# Fitting a minibinder to a metallo-beta-lactamase domain

The surface covered here belongs to a bacterial metallo-beta-lactamase domain-containing protein, and consists mainly of a helical stretch and a neighboring loop. A 69-residue minibinder lays two helices across it.

Target: MHDFFCITVSPLQENCFVLYCNETKEAALIDAGDEPKQILAAVRAQGLVPKLLLATHAHVDHISAVAAIQAELELPFLVHERELPILGMLTASQSFYGFGDQKTPKISGYLKAGEEVALGKLKIQVIETPGHTPGGVCLKVGNDLFTGDTLFAYSIGRTDLPGGNTSQLMESIKTQLLVLDSQTQVHPGHGPSSSIGAEIKRNPFLQGLA

Starting binder: SILKFFQEEKEFFMKLAKKGNQSKKKKKKAVKYLEQLAEVAAEYEDDPEMKEFLKELKKELKKLKKAVQ

Predicted structure:
Amino acid sequence: MHDFFCITVSPLQENCFVLYCNETKEAALIDAGDEPKQILAAVRAQGLVPKLLLATHAHVDHISAVAAIQAELELPFLVHERELPILGMLTASQSFYGFGDQKTPKISGYLKAGEEVALGKLKIQVIETPGHTPGGVCLKVGNDLFTGDTLFAYSIGRTDLPGGNTSQLMESIKTQLLVLDSQTQVHPGHGPSSSIGAEIKRNPFLQGLA
Amino acid sequence: SILKFFQEEKEFFMKLAKKGNQSKKKKKKAVKYLEQLAEVAAEYEDDPEMKEFLKELKKELKKLKKAVQ
Repeated sequence: MHDFFCITVSPLQENCFVLYCNETKEAALIDAGDEPKQILAAVRAQGLVPKLLLATHAHVDHISAVAAIQAELELPFLVHERELPILGMLTASQSFYGFGDQKTPKISGYLKAGEEVALGKLKIQVIETPGHTPGGVCLKVGNDLFTGDTLFAYSIGRTDLPGGNTSQLMESIKTQLLVLDSQTQVHPGHGPSSSIGAEIKRNPFLQGLA
Repeated sequence: SILKFFQEEKEFFMKLAKKGNQSKKKKKKAVKYLEQLAEVAAEYEDDPEMKEFLKELKKELKKLKKAVQ
């Protein structure tokens, strides 16, 4: 079975998730957005073996710790291929928005729907959910869904930034997420967790969608 | 599409660099962002539409850099 915990990092209060296999203690770091020392200290404190860096999308606040973690641990980093243009702008984005370390992570491979990611004895499902960015994904293991900036508690990802597309995001949510079991837990890139059932019932952006 | 992303990035940061109420420092940061956008766009210039986009971006950047000085 799996477990996870959240480290919320500044300045944008982005949620980094540490997902791990209970049997092997092997861990994936999802959306390592900032504060690489804090993230690594928490991983070590839990006795975990970091194996993998994953990003739901390549906005600056979700990946700015990745290169620093790779420099220390030499971990593979996976992101969807359609995120490459945004990732190519990372150092300019870090400079423009005032993030510290201006280094580009090394990409080790691509996340793709239909190709699960192994982590210890776990299989991480990749769900393509474009719209906040062109290559945004959600990551699912068991009953836990890591949604990045696609779906939040009672909100959805913004689509007014470059690469955003509102109708695409709504279609992704409708066809890929709202069809999931209602007990599925939603762990977003910002803010608190919720469930698919709660979002169907109470998310004002989804009324009339399902 | 990749082209739509680059077009929207250009529009967003060109608009920011041209706003009368933006500081000179912020306008210069937007210019540097657009210079990197041109470098990244060049990786896709095998696509004729991207090649044309890059040509127009470089032309507009030249004008913008003079205006921001």

All structures and outcomes come from computer prediction, not measurement. Below, residues numbered above 69 belong to the target and the rest to the binder.

## Round 1: K26->M

K26, in the binder's second helix, rests against target F96. Is K26->M predicted to improve, impair or maintain binding?

It likely impairs it, so lysine stays. Methionine still meets F96 and K29 gains a hydrogen bond to that residue's backbone, but Y33 leaves S93. Lysine's charged tip may matter at this site.

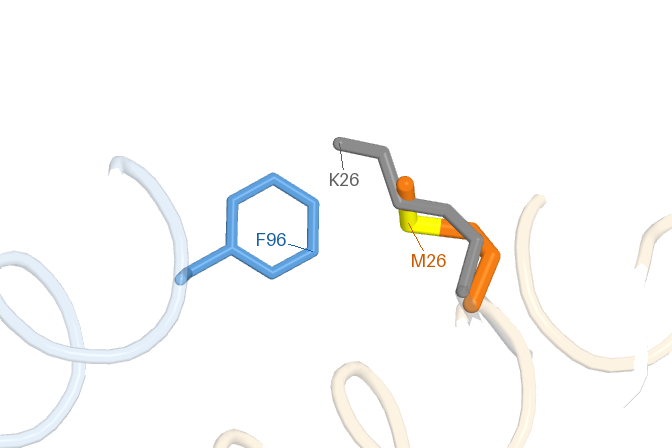
K26->M beside target F96, with the old side chain gray, the new one orange and the target's residues blue. In every panel, a dashed line is a polar contact in that particular model; the text counts only contacts that most of the models share.

## Round 2: L37->F

L37, also in the second helix, lies against target M89. Would L37->F be expected to bind better or worse than the best design so far?

Far worse, so leucine stays. The ring reaches M89 and F12 picks up L161, but Q36 loses G88 and M89, and K26 loses F96. The added bulk probably displaces the helix.

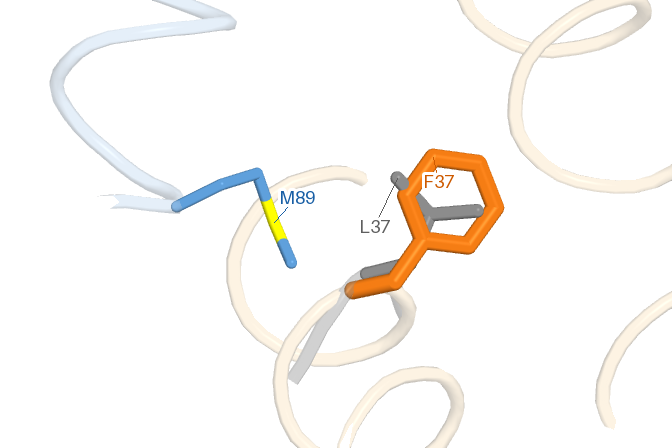
L37->F beside target M89.

## Round 3: L37->Y

Say we put tyrosine in place of L37, against M89. Gain, loss or no real change in predicted binding?

A large loss, and the swap is dropped. The variant cannot be placed reliably on the target. A large ring with a polar tip may not fit leucine's space.

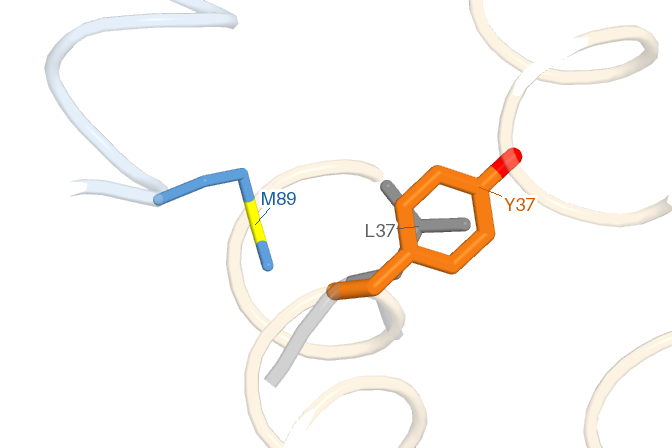
L37->Y beside target M89.

## Round 4: F5->Y

F5, in the first helix, bridges target P85 and I86 in the helical stretch and P162 and G163 in the loop. F5->Y: keep or toss, going by predicted binding?

Keep; it improves, making this the best design so far. Tyrosine touches the same residues. Its hydroxyl may suit the loop's polar backbone, though no new hydrogen bond appears.

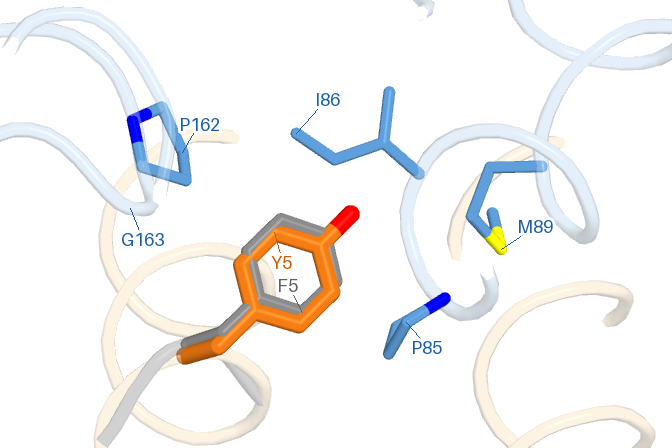
F5->Y among target P85, I86, M89, P162 and G163.

## Round 5: Y5->I

Y5 now spans P85, I86, P162 and G163. Does Y5->I leave the modelled affinity intact?

No, it drops, and tyrosine stays. Isoleucine holds P85 and finds P134 but loses the others. A short, branched side chain seems unable to bridge the same gap.

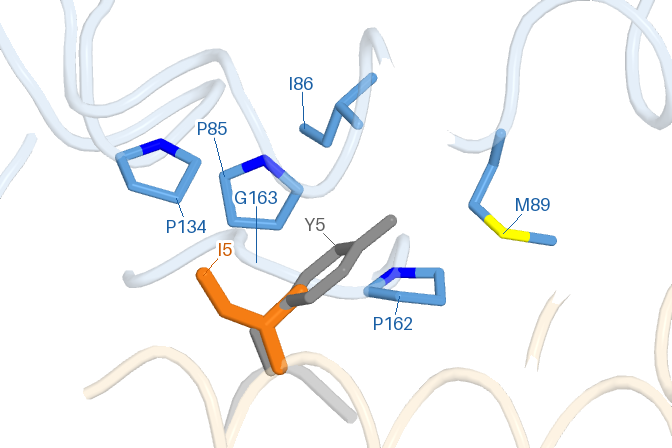
Y5->I among target P85, I86, M89, P134, P162 and G163.

## Round 6: Y5->M

Methionine replaces the same tyrosine, between P85 and I86 and the loop. Does Y5->M weaken or strengthen predicted binding?

It weakens it greatly and is discarded. Methionine touches P85, I86 and P134 but misses P162 and G163, while Q36 loses its hydrogen bond to T91. A flexible chain apparently cannot replace a flat ring here.

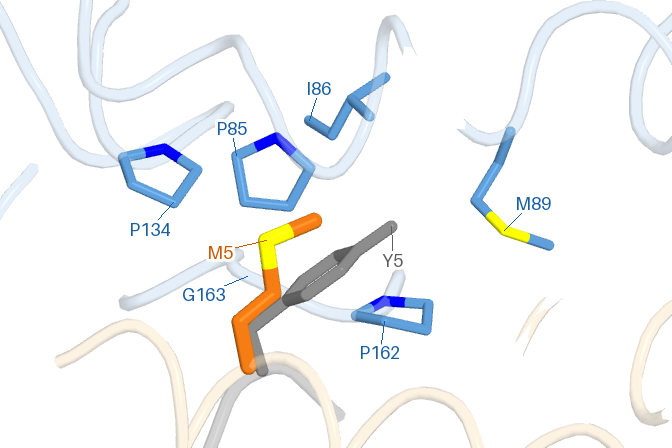
Y5->M among target P85, I86, M89, P134, P162 and G163.

## Round 7: K26->M

K26 still rests on F96, now in a binder carrying Y5. Is K26->M predicted to improve, impair or maintain binding here?

It likely impairs it again, and lysine remains. Methionine keeps F96, while distant I2 loses P85. The repeat suggests that hydrophobic contact is only part of lysine's contribution.

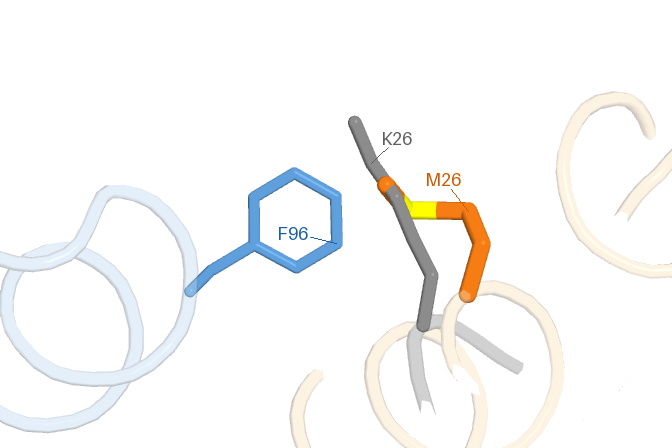
K26->M next to target F96.

## Round 8: E9->Q

E9, in the first helix, leans on target P162. Should E9->Q bind better or worse than the best design so far?

Worse, by prediction, so glutamate stays. Glutamine keeps P162, but F6 loses P85 and Q36 loses G88 and M89. The two side chains are similar in shape, which points to a role for the negative charge.

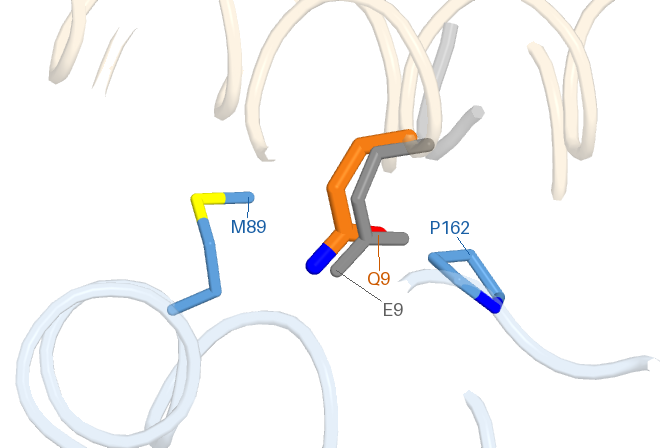
E9->Q with target M89 and P162.

## Round 9: E9->K

Suppose E9, beside P162, becomes lysine. Gain, loss or no real change in computed binding?

A large loss, with no dependable placement on the target, and E9 is retained. Reversing the charge costs more than removing it, which fits a preference for an acid, although the contacts show no charged partner.

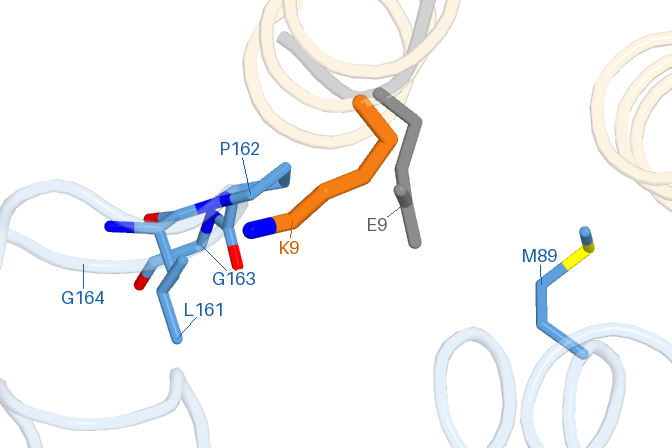
E9->K, with the variant laid onto the earlier design's pose, near target M89, L161, P162, G163 and G164.

## Round 10: E8->D

E8, in the first helix, touches P162 and hydrogen-bonds to the backbone of G163. E8->D: keep or toss, for predicted binding?

Keep; it improves, and the best design so far now carries Y5 and D8. Aspartate preserves both interactions. I2 gains R82, Y5 gains M89 and K4 bonds to the backbone of G164, though Q36 loses its bond to T91. The shorter acid may draw the helix closer.

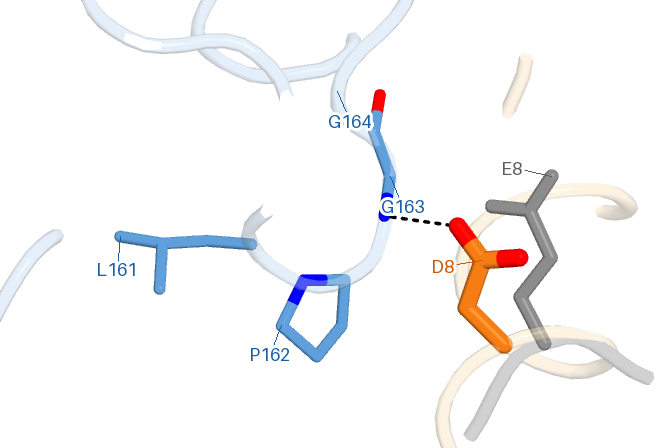
E8->D beside target L161, P162, G163 and G164.

## Round 11: F12->L

F12, in the first helix, only grazes target Y97. Does F12->L leave the expected affinity intact?

Yes, it is about the same, and F12 is retained. Leucine brushes P162 instead, and Y5 loses M89. This position seems peripheral to the interface.

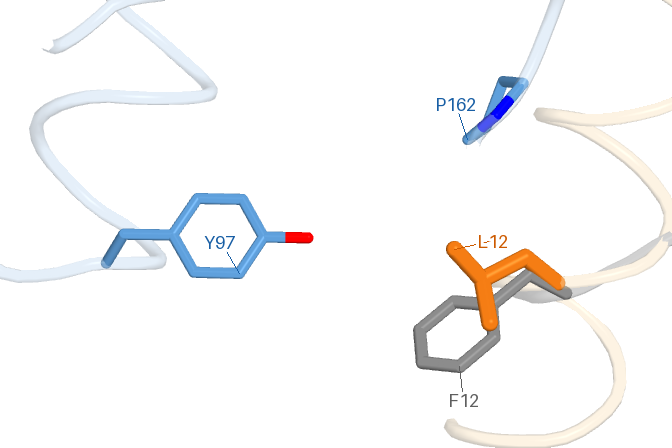
F12->L with target Y97 and P162.

## Round 12: Y33->L

Y33, in the second helix, covers target M89, A92 and S93 and hydrogen-bonds to S93. Does Y33->L weaken or strengthen modelled binding?

It weakens it sharply, so tyrosine stays. Leucine retains only A92. F13 shifts to M89, and F13, K26 and K29 all lose F96. The ring and hydroxyl probably help position the binder around F96.

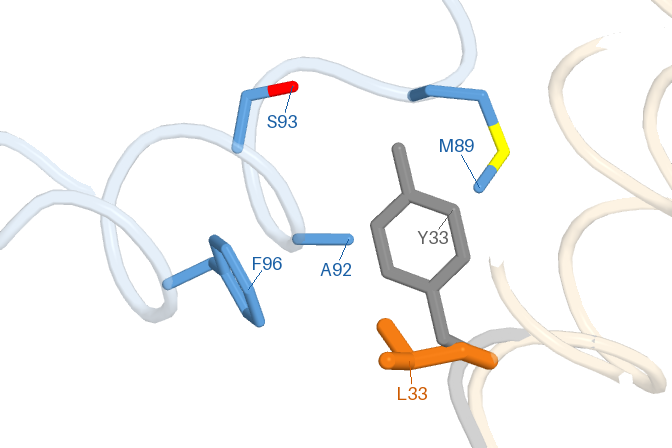
Y33->L among target M89, A92, S93 and F96.

## Round 13: K26->R

Arginine keeps the positive charge of K26, which lies against F96. Is K26->R predicted to improve, impair or maintain binding?

It likely impairs it and is set aside. Arginine keeps F96 and bonds to its backbone, and Q36 regains T91, but I2 loses R82 and Y5 loses M89. Lysine's slim shape may matter along with its charge.

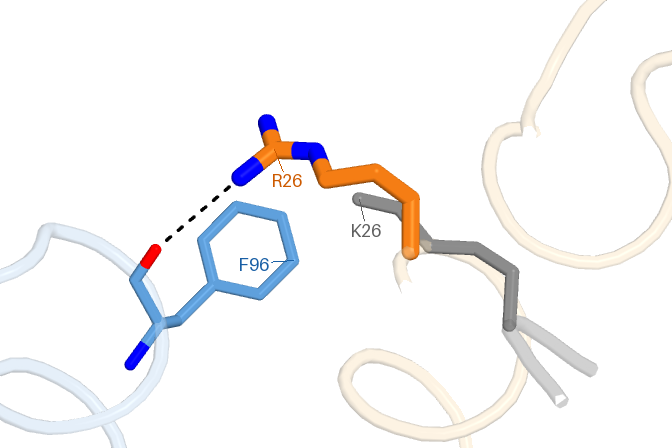
K26->R beside target F96.

## Round 14: Y5->F

Y5 now contacts P85, I86, M89, P162 and G163. With D8 present, would Y5->F be expected to bind better or worse than the best design so far?

Far worse, so Y5 stays. Phenylalanine loses only G163, a small change for so large a drop. As in round 4, the hydroxyl appears to matter.

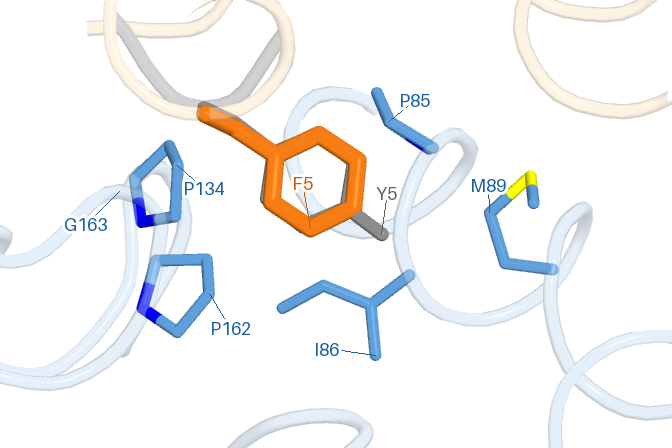
Y5->F among target P85, I86, M89, P134, P162 and G163.

## Round 15: D8->V

Say valine replaces D8, which touches P162 and bonds to the backbone of G163. Gain, loss or no real change in predicted binding?

A loss, so aspartate stays. Valine keeps P162, but its side chain cannot hydrogen-bond. The G163 bond disappears, along with the contacts gained in round 10. New bonds from K29 to S95 and from Q36 to T91 and A92 apparently do not compensate.

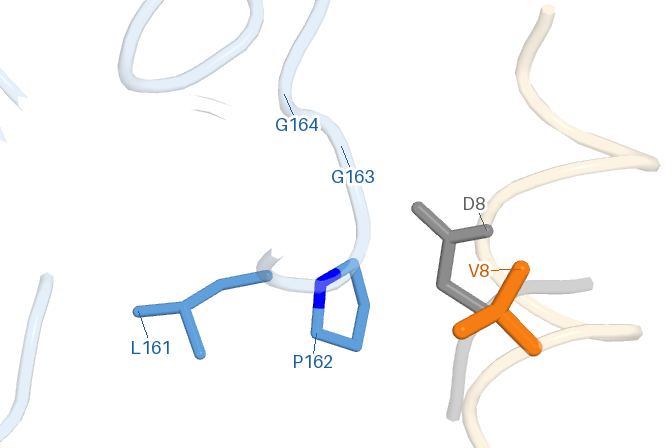
D8->V beside target L161, P162, G163 and G164.

## Round 16: L37->R

L37 still sits against M89. L37->R: keep or toss, judging by computed binding?

Toss; it worsens greatly, and the binder finds no trustworthy position. A long, charged side chain probably suits this hydrophobic spot poorly.

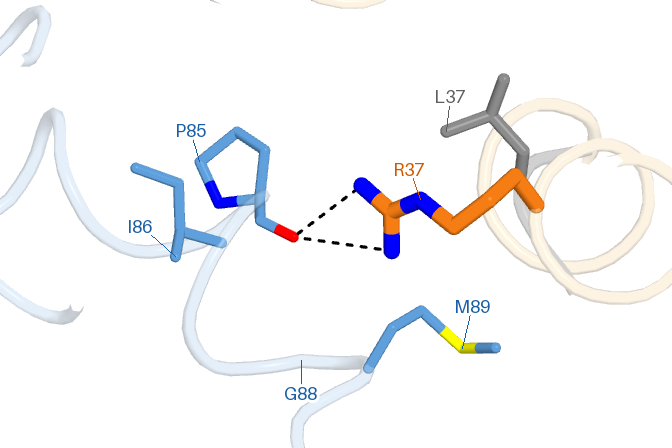
L37->R with target P85, I86, G88 and M89.

## Round 17: L37->N

Asparagine is close in size to L37, the neighbor of M89, but polar. Does L37->N leave the predicted affinity intact?

No, it falls steeply, and leucine stays. Asparagine still touches M89, F12 gains L161 and P162, and Q36 bonds to the backbone of A92, but the contacts gained in round 10 vanish. The site seems to need hydrophobic character as well as modest size.

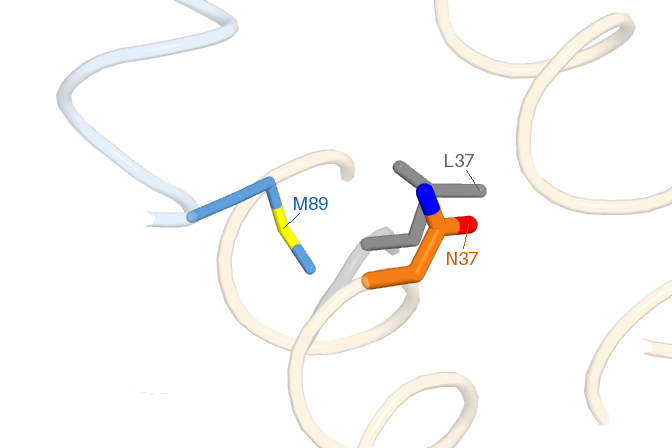
L37->N beside target M89.

## What this target wants from a binder

The best design overall carries F5->Y/E8->D. It is predicted to bind far better than the start, with a confidently modelled interface.

Final binder: SILKYFQDEKEFFMKLAKKGNQSKKKKKKAVKYLEQLAEVAAEYEDDPEMKEFLKELKKELKKLKKAVQ

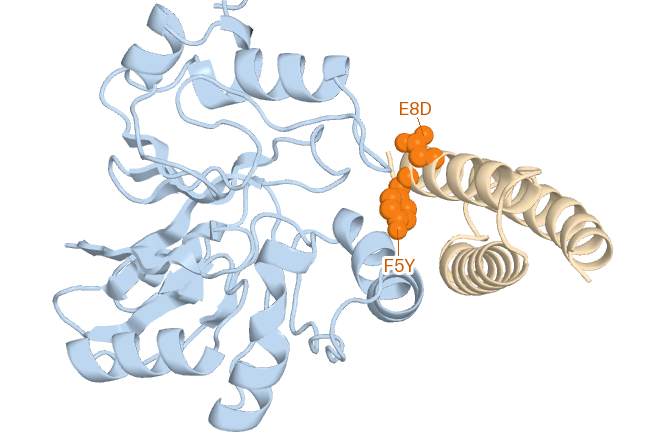
The whole final complex, with the target pale blue, the binder pale orange and the side chains that differ from the start as orange spheres.

On the first helix, the predictions favor tyrosine at position 5, bridging target P85, I86 and M89 to P162 and G163. Beside that loop they favor a short acid at 8, bonded to the backbone of G163, and glutamate at 9. Position 12 tolerates either phenylalanine or leucine.

On the second helix, they favor leucine at 37 against M89, tyrosine at 33 over M89, A92 and S93, and lysine at 26 against F96.

They disfavor aromatic, polar or charged replacements at 37, giving up either tyrosine, removing or reversing the charge at 8 or 9 in the ways tried, and methionine or arginine at 26. An extra hydrogen bond is no guarantee of better predicted binding, since several variants gain one while losing contacts elsewhere.